An aspartate in a loop rich in acidic residues marks this site on a bacterial methylated-DNA--protein-cysteine methyltransferase, a DNA repair enzyme. A helix beside the loop offers a more hydrophobic surface.

Target sequence: MYYNYLPSPLGLIEIAANEQGLTAVSFCTAATQPCSEQPLLLAAKTQLAAYFGKELTEFDLPLAASGTAFQQQVWRALTGVPYGRTASYRDIAIAIANPKGVRAVGLANSKNPLAIIVPCHRVIGANGTLTGYAGGLDKKAWLLQHEEVTGLKW

Starting nanobody (VHH) sequence: EVQLLESGGGLVQPGGSLRLSCAASGFVMRYYRMSWVRQAPGKGPEWVSGINTYGGDTYYADSVKGRFTISRDNSKNTLYLQMNSLRAEDTAVYYCAKTIRGRGGGWKVLYRGQGTLVTVSS

Co-folded model of the target and the binder:
């Protein structure tokens, strides 16, 4: 496991990768692992920095996060929610052909190990309300405002 | 140090073909989108073609679609542009570029090489 760190408007971001792809993108308070110059980590830092600078709207990085088959289905469906747009938990459940699995989708969304890159922050309640985010609702709101999402009930 | 070294330019007759190469060093190319940009004498730069990180998706300006083919060999850290059915208006310096997907679906250049001259003339 290789690590590197990116300062951001949301604080420090820890980025983790293995030989196959990115395994985690997490908000943290301090660096606790030695920094690696592994090329994938450098590419991830470049793209995340461009995202925060409003110069990038789609990530193009190999992902290798661990999870159940169901979690992987949910996380893959999340990548289909475009920058500046949102989806409900029900929309995601329909997208994975499990329309009755809304609560399970919400749980899988909250266990997303790849913040920002897998856009779990773009999934909201059906009435436009913010619900659950691993980094906290303040970060979710910030990311949605950064992406210029409108029509949300703060 | 990031470097992009283009080669394969030259003088060719209209209707002819050339294959451009770009050797990348100082970074691992497979993690980046790559593109070709050209600049004709007295003109501004023009994006020509782009390719995703693994070579599955390719993109072309309308002016070259159907005539040019972008490809990459990530194991050799090398980008290619096959140019067929060349026309006088294709005369330009061609630049290899390290790029990312920009806002609005554009192509944001992070770094470009020194270029290779292609002249299409009778």
């Amino acid at each position: 496991m290789y690590y590197n760190y990116l300062p951001s408007p949301l604080g420090l971001i820890e980025i983790a990768a293995n030989e196959q792809g990115l395994t985690a993108v997490s908000f943290c308070t301090a660096a606790t692992q030695p920094c690696s110059e592994q090329p994938l980590l450098l590419a991830a830092k470049t793209q995340l920095a461009a995202y925060f600078g409003k110069e990038l709207t789609e990530f193009d990085l190999p992902l290798a996060a661990s999870g159940t088959a169901f979690q992987q289905q949910v996380w893959r469906a999340l990548t289909g929610v475009p920058y500046g747009r949102t989806a409900s938990y029900r929309d995601i459940a329909i997208a994975i052909a499990n329309p009755k699995g809304v609560r399970a989708v919400g749980l899988a969304n909250s266990k997303n190990p790849l913040a920002i890159i897998v856009p779990c922050h773009r999934v909201i309640g059906a009435n436009g309300t913010l619900t659950g985010y691993a980094g906290g609702l303040d970060k979710k709101a910030w990311l949605l405002q950064h992406e210029e999402v409108t029509g949300l009930k703060w | 140090e990031v470097q992009l070294l283009e080669s394969g330019g030259g003088l060719v007759q209209p209707g002819g073909s050339l294959r451009l190469s770009c050797a990348a060093s100082g970074f691992v190319m497979r993690y980046y989108r790559m593109s070709w940009v050209r600049q004709a004498p007295g003109k501004g730069p023009e994006w020509v073609s782009g390719i995703n990180t693994y070579g599955g998706d390719t993109y072309y300006a309308d002016s070259v679609k159907g005539r040019f083919t972008i490809s990459r060999d990530n194991s050799k850290n090398t980008l290619y542009l096959q140019m067929n059915s060349l026309r006088a208006e294709d005369t330009a310096v061609y630049y290899c570029a390290k790029t990312i997907r920009g806002r609005g679906g554009g192509w944001k250049v992070l770094y470009r090489g020194q270029g290779t001259l292609v002249t299409v003339s009778s």

The structures here are predictions, and every binding outcome is computed from their interfaces rather than measured. Numbering is sequential along each chain, not by an antibody scheme, and substitutions are always in the binder.

At the start, the binder's CDR1 loop lies along the helix, CDR1 and CDR2 both meet that aspartate, target Asp60, and CDR3 follows the target from Glu55 to Glu58. Each mutant is built on the running best and compared with it.

Mutant 1 has isoleucine in place of Thr53 and proline in place of Ile100. Predicted affinity falls sharply. In the running best, Thr53 in CDR2 rests against target Asp60, and Ile100 in CDR3 against target Leu56. The mutant cannot be placed reliably on the target. Proline may distort CDR3, though either substitution could be responsible.

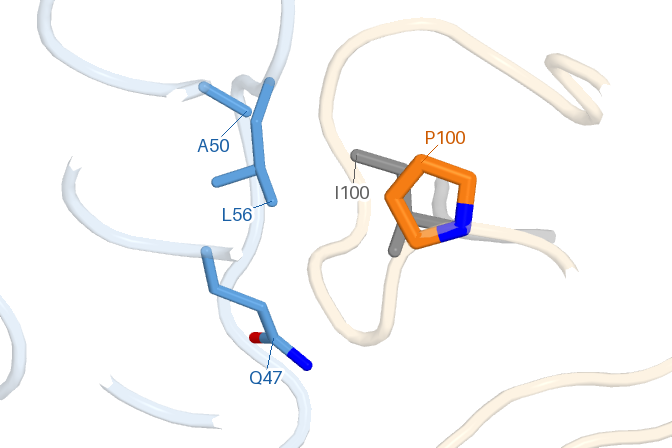
Proline in place of Ile100, overlaid on the earlier pose, with the old side chain gray, the new one orange, and target Gln47, Ala50 and Leu56 blue. Each close-up shows one of several predicted models, with close polar atoms joined by dashes; some don't hold up in repeat predictions, and the text doesn't count them.

Mutant 2, with glutamate in place of Tyr31 and tyrosine in place of Thr53, is predicted to bind far worse. Tyr31 in CDR1 covers target Pro39, Leu40, Ala43 and Pro62. No dependable complex emerges, but a charge probably suits this nonpolar patch poorly, and a ring at 53 may crowd target Asp60.

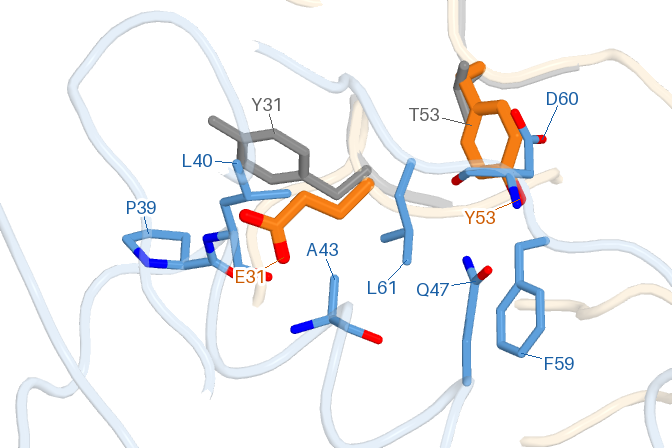
Glutamate in place of Tyr31 and tyrosine in place of Thr53, overlaid on the earlier pose near target Pro39, Leu40 and Asp60.

Mutant 3 carries tyrosine in place of Arg33 and proline in place of Arg101. Predicted affinity is much lower. Arg33 in CDR1 forms a salt bridge with target Asp60, as Arg101 in CDR3 does with target Glu58. The new contacts are uncertain, but neither replacement supplies a positive charge.

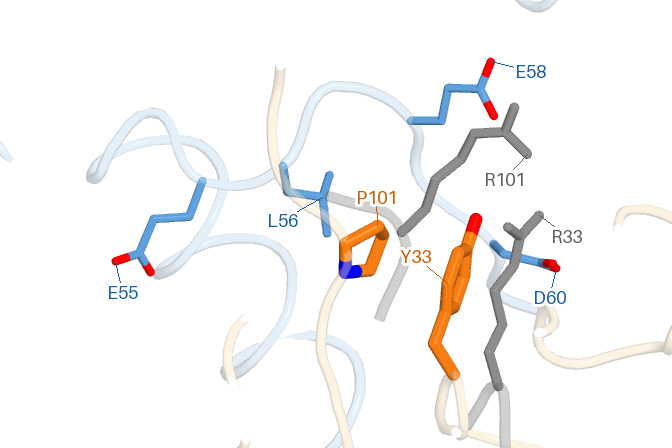
Tyrosine in place of Arg33 and proline in place of Arg101, with target Glu58 and Asp60.

With threonine in place of Tyr31 and tyrosine in place of Arg103, mutant 4 is predicted to bind much worse. Arg103 in CDR3 pairs with target Glu148, touches target Thr57, and hydrogen-bonds to the target's Tyr83 and Glu55 backbone. The mutant's placement is unresolved, plausibly because it loses both that charge and the broad ring at 31.

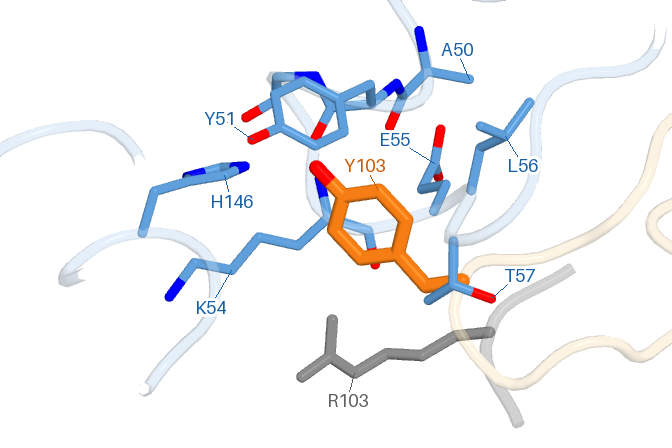
Tyrosine in place of Arg103, overlaid on the earlier pose near target Lys54, Glu55 and Thr57.

Mutant 5 puts aspartate in place of Ile100 and histidine in place of Arg101, and predicted affinity falls steeply. No trustworthy pose results. Aspartate would bring negative charge to target Leu56 within an already acidic loop, while mostly neutral histidine is unlikely to keep the salt bridge to target Glu58.

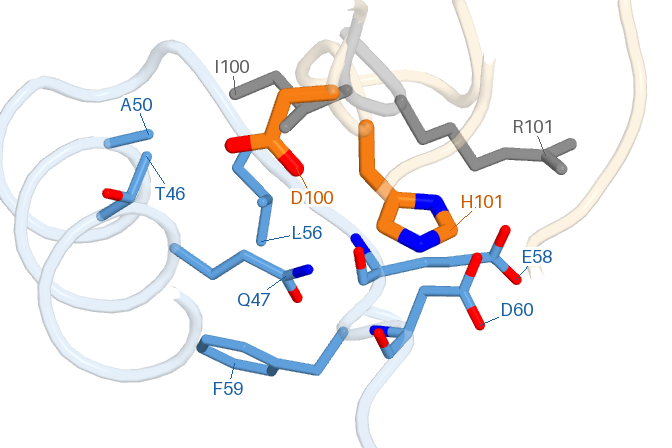
Aspartate in place of Ile100 and histidine in place of Arg101, overlaid on the earlier pose near target Leu56 and Glu58.

Mutant 6 combines leucine in place of Ile100, threonine in place of Gly102 and isoleucine in place of Val109, all in CDR3. Predicted affinity is lower. Beforehand, Ile100 meets target Leu56, Gly102 grazes target Glu55 and Thr57, and Val109 has no lasting contact. The new arrangement is uncertain; branched threonine may fit poorly where glycine sits.

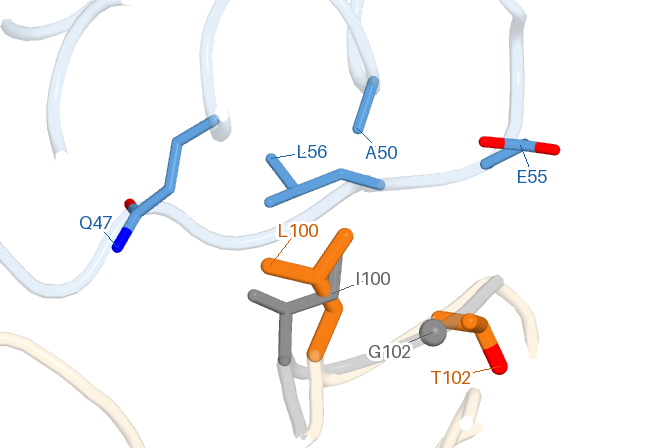
Leucine in place of Ile100 and threonine in place of Gly102, with target Glu55 and Leu56.

Mutant 7 has lysine in place of Arg33 and tyrosine in place of Arg103. It is predicted to bind far worse, and no clear binding geometry appears. Lysine keeps the charge but may lack arginine's reach toward target Asp60, and tyrosine cannot form the salt bridge to target Glu148.

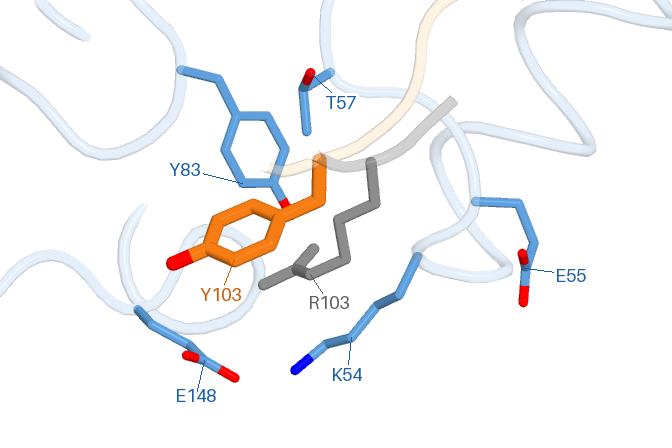
Tyrosine in place of Arg103, with target Thr57, Tyr83 and Glu148.

Mutant 8 combines proline in place of Val28, threonine in place of Asp57 and leucine in place of Ile100. Predicted affinity rises sharply. Pro28 in CDR1 keeps the contact with target Pro39, Leu100 keeps target Leu56, and binder position 57 in CDR2 still has no steady partner. New hydrogen bonds involving the backbone link Thr53 to target Asp60, and Arg101 and Gly102 to target Thr57. The loops may sit more snugly, though no single substitution can take the credit. All three carry forward in the running best.

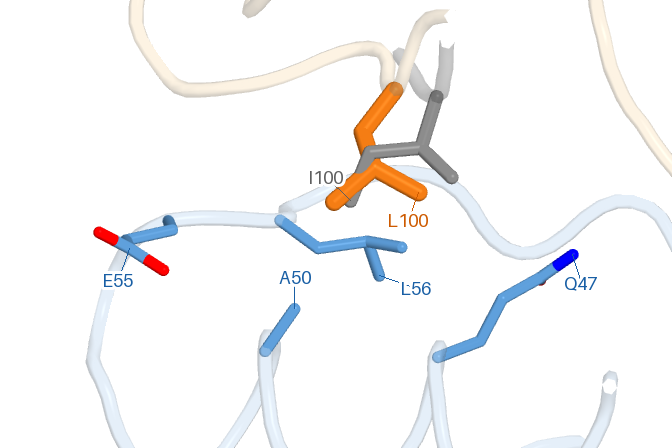
Leucine in place of Ile100, with target Gln47, Ala50 and Leu56.

Mutant 9, with threonine in place of Tyr31 and threonine in place of Gly102, has much lower predicted affinity. Its contacts cannot be assigned reliably. Threonine is probably too small to cover the patch around target Pro39, and at 102 it may disturb the backbone hydrogen bond to target Thr57.

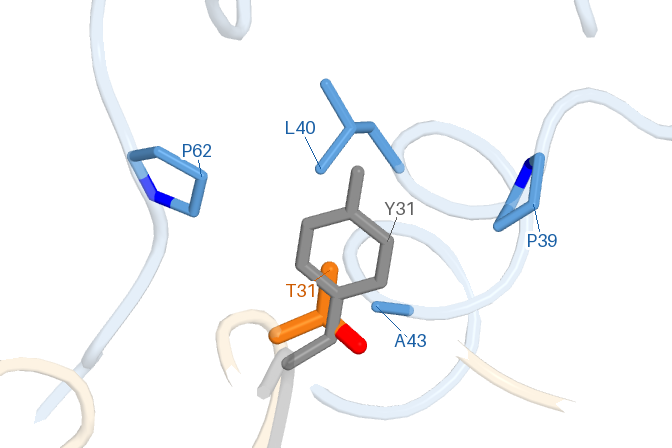
Threonine in place of Tyr31, with target Pro39, Leu40, Ala43 and Pro62.

Mutant 10 carries valine in place of Thr53 and isoleucine in place of Val109. Predicted affinity falls a long way. Val53 keeps the packing and backbone hydrogen bond with target Asp60 but loses the bond made by threonine's hydroxyl. Position 109 still has no stable contact. Elsewhere, binder Tyr54 gains target Pro62, while binder Arg103 leaves target Tyr83. Valine may give too little in return for the hydroxyl, or Ile109 may act indirectly.

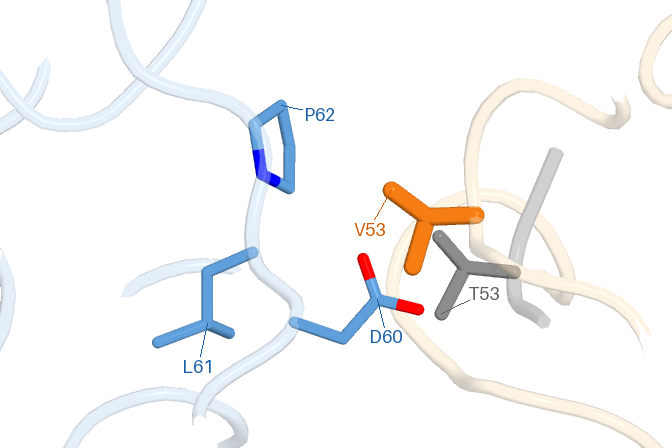
Valine in place of Thr53, with target Asp60, Leu61 and Pro62.

Mutant 11 has serine in place of Asn52, serine in place of Gly102 and phenylalanine in place of Trp107. It is predicted to bind much worse. In the running best, Asn52 in CDR2 only brushes target Asp60, Gly102 bonds to target Thr57, and Trp107 in CDR3 has no consistent partner. The mutant finds no convincing pose, and these contacts do not explain why.

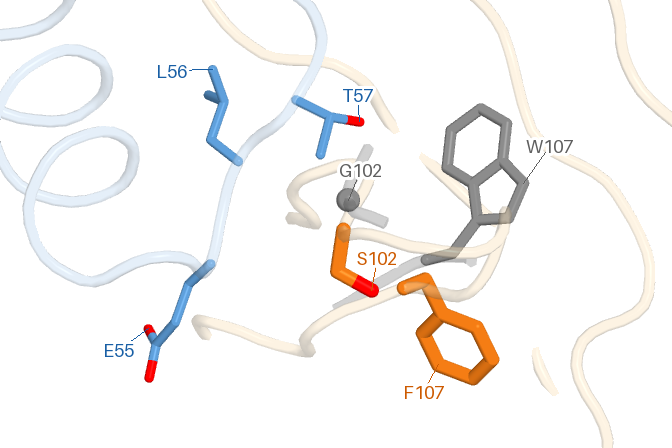
Serine in place of Gly102 and phenylalanine in place of Trp107, with target Glu55, Leu56 and Thr57.

Mutant 12, with asparagine in place of Tyr54 and serine in place of Gly102, is predicted to bind better. Asn54 in CDR2 gives up a marginal contact with target Asp60, and Ser102 retains the backbone bond to target Thr57, so the contacts leave the gain unexplained. Serine is evidently tolerated here, which points suspicion at the other substitutions in mutant 11. Asn54 and Ser102 join the running best.

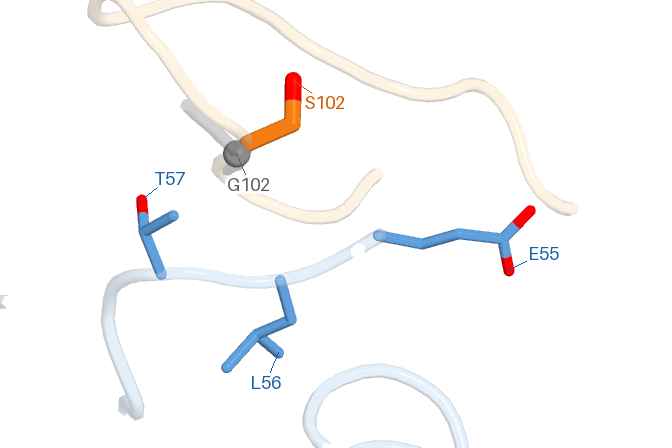
Serine in place of Gly102, with target Glu55, Leu56 and Thr57.

Mutant 13 puts lysine in place of Asn52 and isoleucine in place of Leu100. Predicted affinity is far lower. Lys52 lies against target Asp60 and gains a salt bridge to target Glu58, and Ile100 still meets target Leu56. However, binder Arg33 loses its hydrogen bond to the Glu58 backbone. The added lysine may upset the arginine network, or leucine's shape may seat CDR3 better.

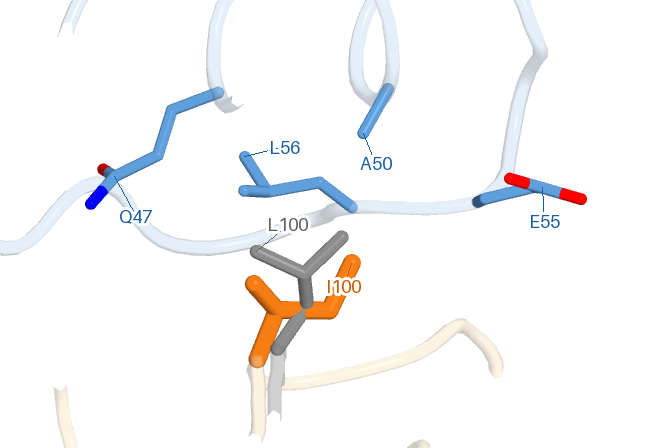
Isoleucine in place of Leu100, with target Gln47, Ala50 and Leu56.

With histidine in place of Arg101 and valine in place of Arg103, predicted affinity falls steeply for mutant 14. His101 touches and hydrogen-bonds to target Glu58, but lacks the salt bridge and the backbone bond to target Thr57. Val103 rests on target Lys54, Glu55 and Thr57 without pairing with Glu148, and binder Arg33 again loses its bond to the Glu58 backbone. These losses seem to outweigh removing Arg103's charge from beside the positive target Lys54.

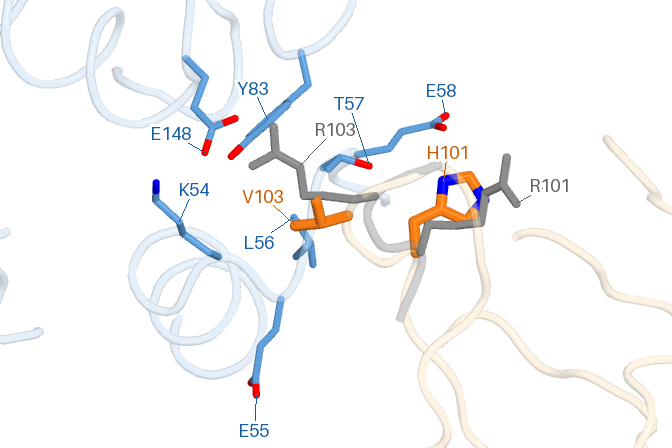
Histidine in place of Arg101 and valine in place of Arg103, with target Lys54, Glu58 and Glu148.

Mutant 15 combines leucine in place of Tyr32, lysine in place of Arg33 and serine in place of Thr53. It is predicted to bind far worse, and the binder shifts. Position 32 in CDR1 moves from target Ala43 to Asp60. Lys33 touches Asp60 with a backbone hydrogen bond but lacks arginine's salt bridges to it and target Glu58, while Ser53 disengages. Binder Lys98 now pairs with Asp60 and Leu100 reaches target Gln47. That appears poor compensation, as binder Tyr31 also loses target Pro39, Arg101 its salt bridge, and Ser102 its backbone bond.

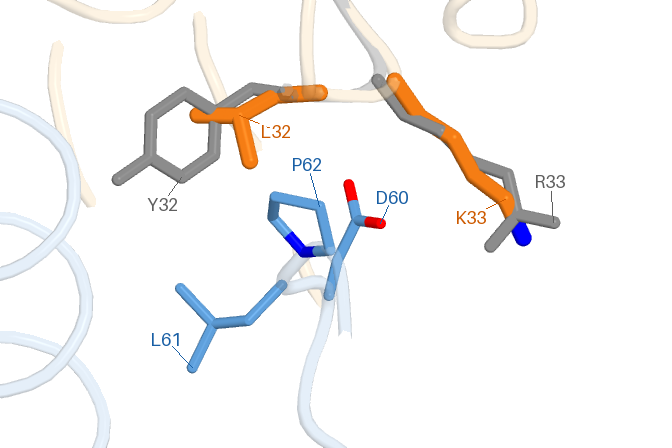
Leucine in place of Tyr32 and lysine in place of Arg33, with the old binder overlaid on the new pose near target Asp60, Leu61 and Pro62.

Mutant 16 has tryptophan in place of Tyr32 and isoleucine in place of Thr53. Predicted affinity is higher. Trp32 keeps target Ala43 and extends to Thr46. Ile53 loses the hydroxyl bond to target Asp60 but keeps the backbone bond and spreads onto target Leu61 and Pro62, while binder Asn52 settles against Asp60. The extra packing from both substitutions may repay the lost hydroxyl in a way mutant 10 does not, which also suggests proline is the liability in mutant 1. Both are kept.

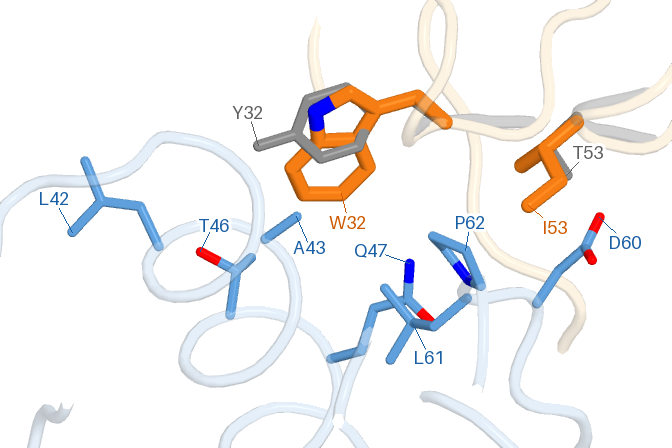
Tryptophan in place of Tyr32 and isoleucine in place of Thr53, with target Ala43, Thr46, Asp60, Leu61 and Pro62.

Mutant 16 is the best overall, with much higher predicted affinity than the start. It differs from the start by binder Pro28, Trp32, Ile53, Asn54, Thr57, Leu100 and Ser102, and its interface is modelled with confidence.

Final sequence: EVQLLESGGGLVQPGGSLRLSCAASGFPMRYWRMSWVRQAPGKGPEWVSGININGGTTYYADSVKGRFTISRDNSKNTLYLQMNSLRAEDTAVYYCAKTLRSRGGGWKVLYRGQGTLVTVSS

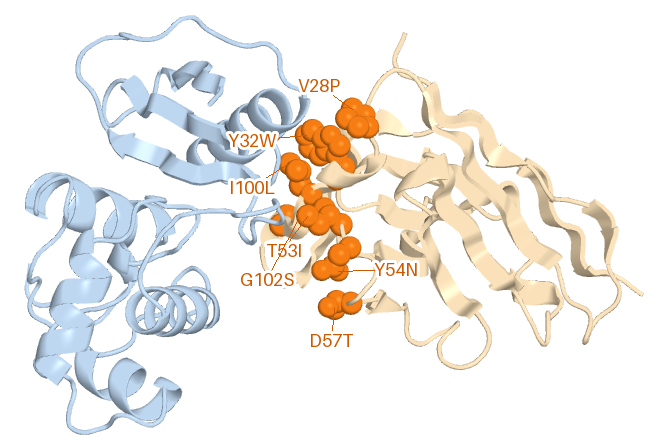
The whole final complex, with the target pale blue, the binder pale orange, and side chains that differ from the start as orange spheres.

For this target, the predictions favor positive side chains precisely placed against the acidic residues: binder Arg33 at target Glu58 and Asp60, Arg101 at Glu58, and Arg103 at Glu148. Binder Lys108, never varied, pairs with target Glu55. Around these they favor nonpolar packing, with aromatic rings at binder 31 and 32 along the helix, Pro28 on target Pro39, Leu100 on target Leu56, and Ile53, alongside Trp32, across target Asp60 to Pro62. A small residue at binder 102, serine or glycine, preserves the backbone bond to target Thr57.

Because the substitutions come in groups, each preference is an inference. The predictions argue against replacing the interface arginines, even with lysine, putting a small or acidic residue at 31, placing proline or aspartate at 100, using threonine at 102, adding lysine at 52, or removing the hydroxyl at 53 without extending that side chain's packing in return.